Substitutions in a nanobody designed against a DUF3310 domain-containing protein

The target was a DUF3310 domain-containing protein from the Terrabacteria group: MTDNINHPEHYESGPYECILLTEKCSFNVGNMIKYVWRHRLKNHPVEDLQKALWYARRAKEDSEAFGPCRRAFRYTSNMDTGTFEWPGTDFKTLLNIKKNFCQTPAEKQFYDALMTENSDKAIEALETLIKEAEQ

The starting nanobody, numbered sequentially along its chain, was: QVQLQESGGGLVQAGGSLRLSCAASGTILSRYYNGWYRQAPGKERELVAGILYNGSINYADSVKSRFTISRDNAKNTVYLQMNSLKPEDTAVYYCAAIYLGPRIISYWGQGTQVTVSS

A model of the two together, with the target as the first chain:
Amino acid sequence: MTDNINHPEHYESGPYECILLTEKCSFNVGNMIKYVWRHRLKNHPVEDLQKALWYARRAKEDSEAFGPCRRAFRYTSNMDTGTFEWPGTDFKTLLNIKKNFCQTPAEKQFYDALMTENSDKAIEALETLIKEAEQ
Amino acid sequence: QVQLQESGGGLVQAGGSLRLSCAASGTILSRYYNGWYRQAPGKERELVAGILYNGSINYADSVKSRFTISRDNAKNTVYLQMNSLKPEDTAVYYCAAIYLGPRIISYWGQGTQVTVSS
Repeated sequence: MTDNINHPEHYESGPYECILLTEKCSFNVGNMIKYVWRHRLKNHPVEDLQKALWYARRAKEDSEAFGPCRRAFRYTSNMDTGTFEWPGTDFKTLLNIKKNFCQTPAEKQFYDALMTENSDKAIEALETLIKEAEQ
Repeated sequence: QVQLQESGGGLVQAGGSLRLSCAASGTILSRYYNGWYRQAPGKERELVAGILYNGSINYADSVKSRFTISRDNAKNTVYLQMNSLKPEDTAVYYCAAIYLGPRIISYWGQGTQVTVSS
């Protein structure tokens, strides 16, 4: 909390733990988000983004929600809250905060796509991110 | 009992400045993401600026370079310095303290009106 002004590790780790987003999603959608989240934090950003795209395409092929899933909702209610609660409101709150820490328009577009659960726009943003990371 | 109280709103001419304050009781603000949000009539509430518990700061694009968020931990108070105000900044401004855990817990102030006249 008392860290210095130029703390790049704070920017790289994001505003909260990535699991807070991914735990609310299906396996495929969660992994998509995880690899987008970490691509700037690891040595192989293009590889991470390609993994994210693979999971995104698999999730779309399987007609999975690009947002909180019903299986994750039931798990969350039983384990975390102890109440019967839909986690969509928390998911959007987390996205709203995360997108304002994004470094590029394409990253922001990816999280914006998740705000509306728009799989096509999420994949488009991923393809843009890959092109940018290959340069 | 956690309470957030905004102050510092009012009527100001375009190009002017205001400083909003959000004083907290019943909790320590530095444990939370502290955000300033605003809501104009007929519009959704939007995030304006935030300061994370580790001091990292974010701004909405529409207010970047004009607004400055800060936190005084000794006074348990978060501030929003608003410079170069425009009529489109007219809104009710709310402060929030948001715990970013497995379940989000949010505390909100009652809001303070900011009106920017041309």

All structures and effects described here came from computation, and none was measured in an experiment.

The first mutant combined N to L at position 54 in CDR2 with I to H at position 104 in CDR3, and the modelled interaction got much weaker. In the starting design, which served as the template, I104 packed against target D90 and L94 and made a backbone hydrogen bond to D90, while N54 had no steady contact. The mutant could not be placed reliably. A polar ring may fit poorly against L94, though the two substitutions were not separated.

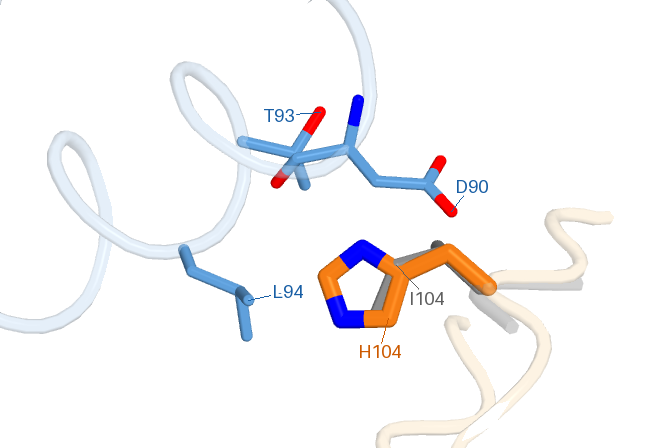
I to H at position 104, overlaid on the template pose near D90, T93 and L94, with the old side chain gray, the new one orange and target residues blue. Only one of the repeated predictions is pictured each time, with dashes for its possible hydrogen bonds; a bond that most other predictions lack is treated as absent in the text.

S to L at position 56 in CDR2, together with R to K at position 103 in CDR3, left predicted binding about the same. The leucine packed against target F101, which the serine had only grazed. The lysine lost the arginine's salt bridge to target E85 and just brushed D90. Gain and loss may have cancelled, or neither mattered much. The template was kept.

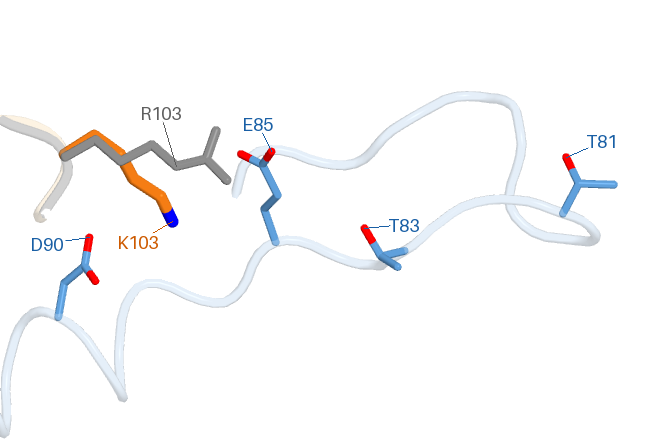
R to K at position 103, with target T81, T83, E85 and D90.

With N to T at position 54 and G to M at position 101 in CDR3, the modelled interaction was again essentially unchanged. Neither new side chain held a steady contact, although the glycine had lightly touched target L20. The pose shifted, bringing binder L52 against target F101, while binder N58 left F101, R103 lost its salt bridge and I104 lost its hydrogen bond. Neither substitution was retained.

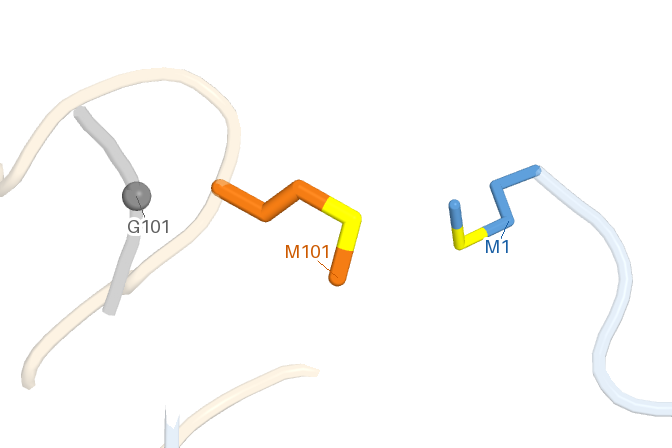
G to M at position 101, with the old binder overlaid on the new pose near target M1.

L to V at position 52 in CDR2, paired with L to V at position 100 in CDR3, was predicted to impair binding severely. Binder L52 had rested on target P15, and binder L100 on target Y16 and I97. No dependable pose remained. Valine is a carbon shorter and branches next to the backbone, so it may have failed to reach one or both nonpolar surfaces.

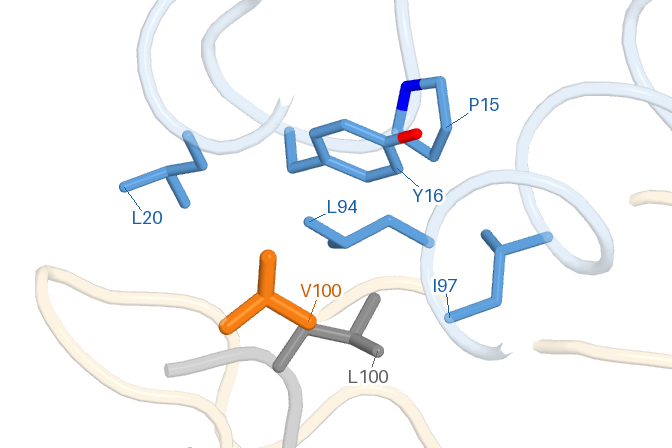
L to V at position 100, with target P15, Y16, L20, L94 and I97.

The next mutant carried S to I at position 30 in CDR1 and N to K at position 58 in CDR2. Its modelled interaction was far weaker, and its placement uncertain. S30 had made no lasting contact, whereas N58 had packed against N100 and F101 on a target helix. That made the long, charged lysine the likelier cause.

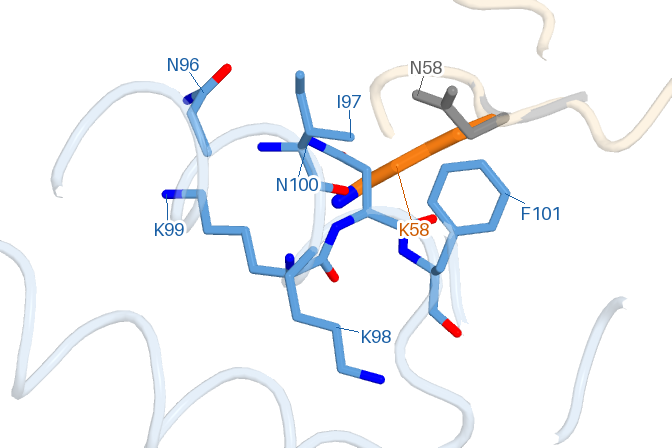
N to K at position 58, overlaid on the template pose beside target N96 through F101.

Changing N to Q at position 58 and R to Y at position 103 weakened the modelled interaction and left no convincing pose. Glutamine kept the amide but added a methylene where asparagine had already reached target N100 and F101. Tyrosine could not replace the salt bridge to target E85, but that bridge had twice been lost at little net cost, so crowding at position 58 seemed more plausible.

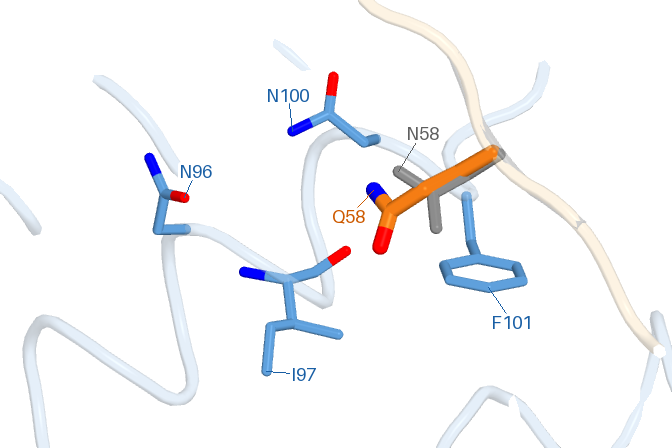
N to Q at position 58, overlaid on the template pose with target N96, I97, N100 and F101.

A large predicted loss of binding followed Y to I at position 33 in CDR1 with N to T at position 54. The tyrosine had lain against target I97 and F101, and the mutant had no reliable pose. Since T54 had been tolerated in another pairing, the likelier problem was that isoleucine could not supply the broad face of an aromatic ring.

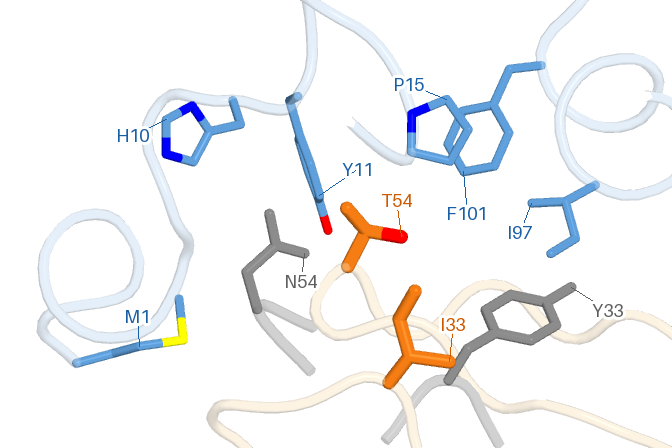
Y to I at position 33 and N to T at position 54, with target residues including P15, I97 and F101.

Y to F at position 33, with I to M at position 57 in CDR2, made the modelled interaction stronger. F33 still packed on target I97 but no longer on F101, and M57 lost the isoleucine's faint contact with F101, so the contacts did not explain the gain. Keeping the ring without its hydroxyl may have suited this nonpolar patch, although methionine could also have contributed. This mutant became the template.

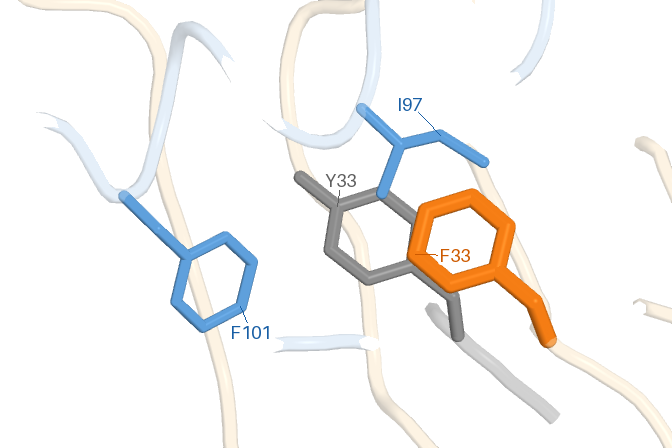
Y to F at position 33, with target I97 and F101.

L to I at position 52 and S to H at position 106 in CDR3 were together predicted to impair binding. Isoleucine kept the contact with target P15 and added F101, while histidine packed on target T93, where serine had made no steady contact. The added contacts gave no account of the loss; touching more of the target did not necessarily mean fitting it better.

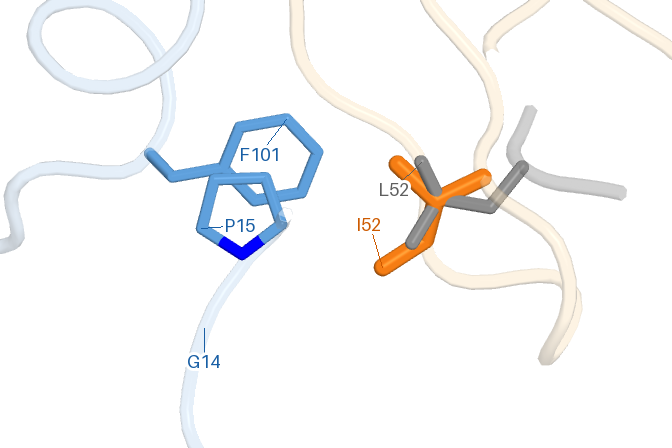
L to I at position 52, with target G14, P15 and F101.

When N to L at position 58 was combined with L to V at position 100, the modelled interaction weakened sharply and the pose became uncertain. The first substitution put a bulkier, nonpolar group where an amide had met target N100 and F101. The second shortened the side chain resting on target Y16 and I97. Either could have been responsible.

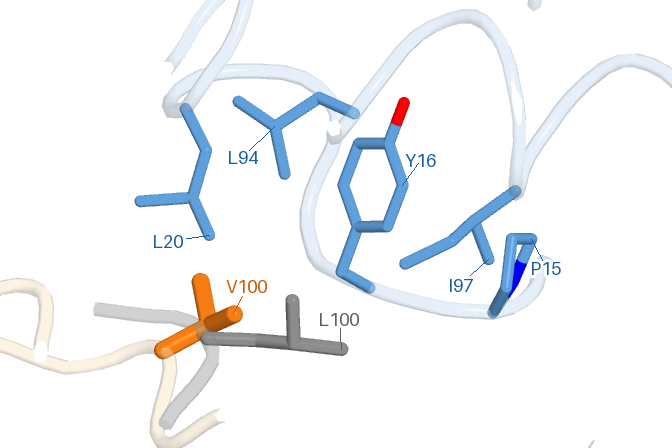
L to V at position 100, overlaid on the template pose with target P15, Y16, L20, L94 and I97.

L to G at position 100 with Y to N at position 107, both in CDR3, gave far weaker predicted binding. Binder Y107 had no steady target contact, but glycine removed the entire side chain that had packed on target Y16 and I97. The lack of a credible pose was consistent with an emptied hydrophobic contact and perhaps a floppier loop.

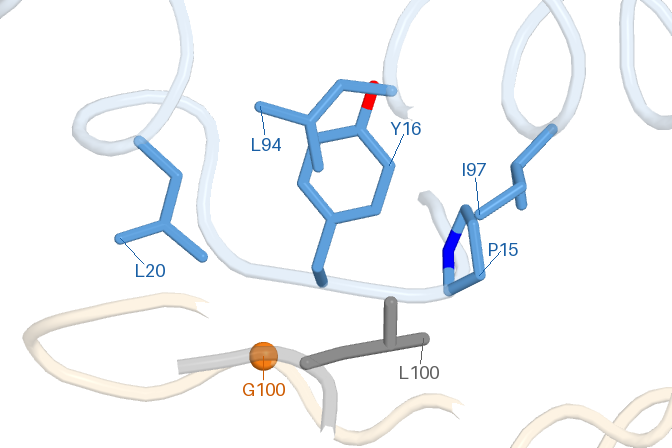
L to G at position 100, with target P15, Y16, L20, L94 and I97.

Another mutant took F back to Y at position 33 and changed N to L at position 58, and the modelled interaction got much weaker. There was no trustworthy pose to compare with the packing of F33 on target I97 and of N58 on target N100 and F101. Tyrosine had supported a pose in the starting design, which pointed to leucine, this time with binder L100 intact.

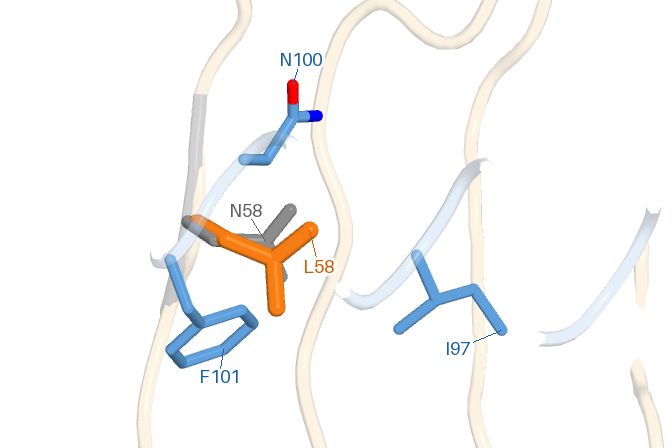
N to L at position 58, overlaid on the template pose with target I97, N100 and F101.

L to F at position 100, alongside S to A at position 106, was predicted to impair binding greatly. S106 had not engaged the target steadily, and the mutant could not be positioned with confidence. Phenylalanine is hydrophobic like leucine, but its rigid ring may have been the wrong shape for the space by target Y16 and I97.

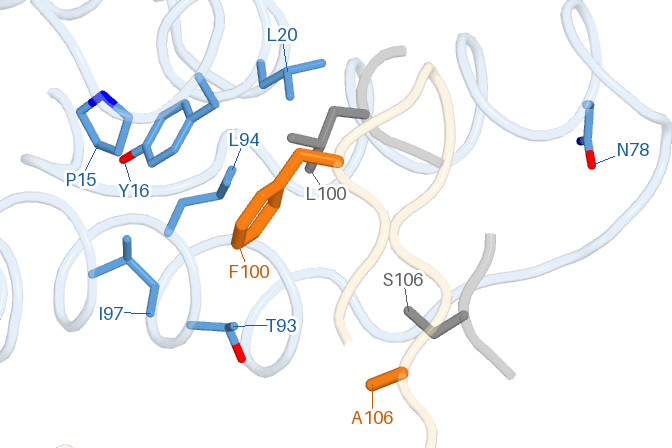
L to F at position 100 and S to A at position 106, with target residues including Y16, L20, T93, L94 and I97.

R to N at position 31 in CDR1 and N to S at position 58 made the modelled interaction much stronger. Position 31 had no steady contact before or after, and serine packed on target N100 and F101 just as asparagine had. Given the losses in mutants with K, Q or L at 58, a smaller polar residue may have let the binder sit more comfortably against the helix. An indirect benefit from removing the arginine was also possible. Both substitutions entered the template.

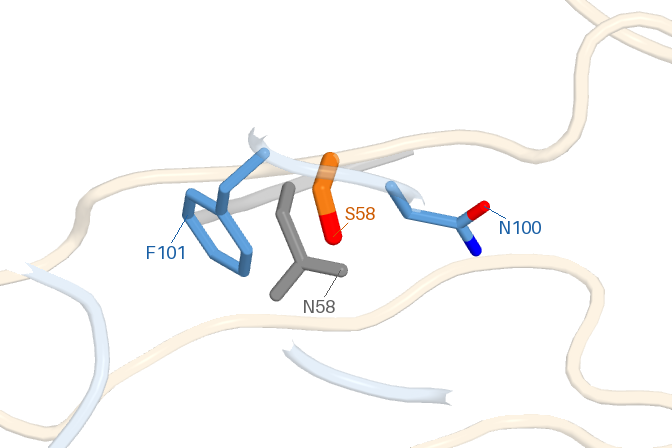
N to S at position 58, with target N100 and F101.

The combination of L to T at position 52 and I to L at position 98 in CDR3 was predicted to improve binding. In this template L52 packed on both target P15 and F101, and threonine kept both contacts. At binder position 98, packing on target T93 gave way to light contact with T93 and I97. A subtler change in fit may have helped, but the contacts did not say at which site. Threonine's branched shape did suggest that branching alone had not caused the losses with V or I at 52. This mutant became the new template.

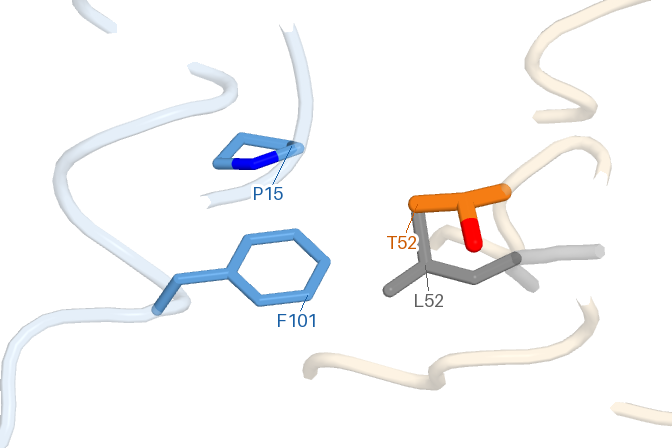
L to T at position 52, with target P15 and F101.

With R to N at position 103 and I to H at position 104, the modelled interaction became far weaker and no reliable pose was found. R103 by then only skimmed target T76 and D90, whereas I104 packed on target D90, T93 and L94 and hydrogen-bonded to D90 through its backbone. Histidine has the same backbone, so poor side-chain fit was the likelier explanation, as in the first mutant.

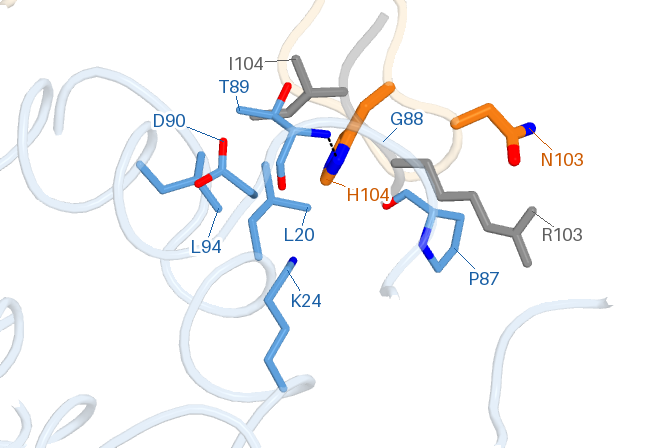
I to H at position 104 and R to N at position 103, with target residues including L20, K24, D90 and L94.

S to D at position 56 and G to E at position 101 brought a large drop in predicted binding. Like the residues they replaced, the aspartate lightly touched target F101 and the glutamate target L20, and binder L100 even gained packing on target L94. The contacts thus did not explain the drop. Uncharged L and M had been tolerated at these positions, so the cost may have come from placing carboxylates beside nonpolar surface.

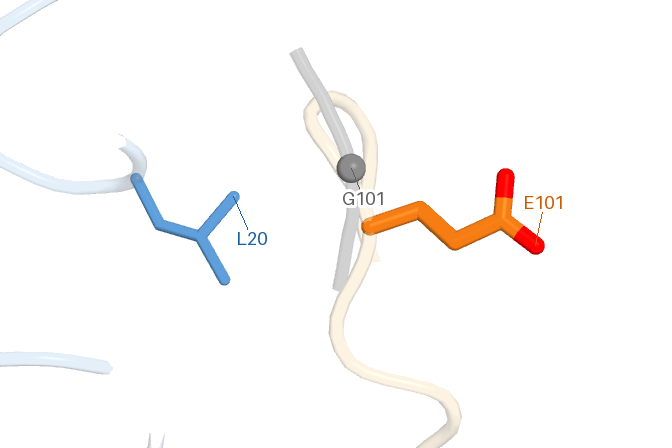
G to E at position 101, with target L20.

L to V at position 98 with L to F at position 100 weakened the modelled interaction. Valine kept the light contacts with target T93 and I97, and phenylalanine added target L20 and L94 to Y16 and I97. The pose shifted, with binder F33 reaching target F101 and binder L47 forming a backbone hydrogen bond to target N100. The ring may have displaced the binder from a better fit despite these extra contacts, although valine's share was unknown. The template was kept.

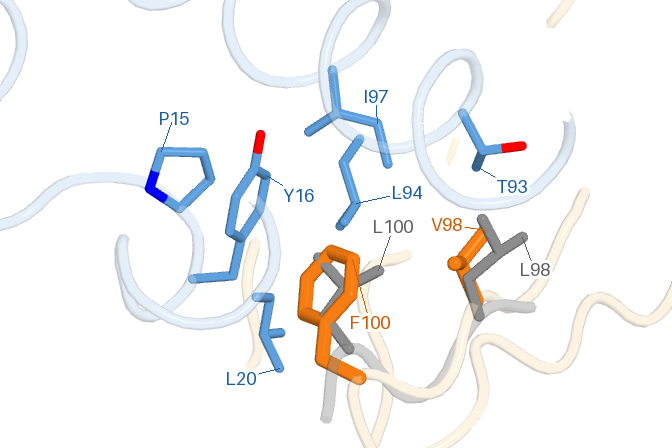
L to F at position 100 and L to V at position 98, with target P15, Y16, L20, T93, L94 and I97.

The best design overall carried N31, F33, T52, M57, S58 and L98. It had a confidently modelled interface and was predicted to bind far more strongly than the starting nanobody: QVQLQESGGGLVQAGGSLRLSCAASGTILSNYFNGWYRQAPGKERELVAGITYNGSMSYADSVKSRFTISRDNAKNTVYLQMNSLKPEDTAVYYCAALYLGPRIISYWGQGTQVTVSS

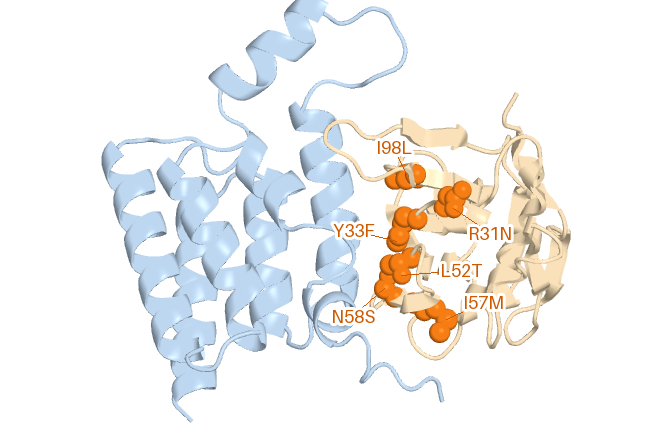
The final complex, with the target pale blue, the binder pale orange and the side chains that differ from the start as orange spheres.

The predictions favored a close, largely nonpolar fit to the helical surface bearing target T93, L94, I97, N100 and F101, and to loop residues P15 and Y16. Target I97 was central, meeting binder F33, framework L47 and L100. The preferred binder had an aromatic ring at 33, leucine at 100 against target Y16 and I97, and isoleucine at 104 against target D90, T93 and L94, with a backbone hydrogen bond to D90. It had small polar residues in CDR2, serine at 58 against target N100 and F101 and threonine at 52 against target P15 and F101. Framework D61, never varied, kept its salt bridge to target K108, whereas the one from R103 to target E85 appeared dispensable.

The predictions disfavored mutants with K, Q or L at binder position 58, with V, G or F at 100, with isoleucine at 33, with histidine at 104, or with acidic residues at both 56 and 101. Because substitutions always came in pairs, these preferences were inferences, firmest at 58 and 100, where several mutants agreed.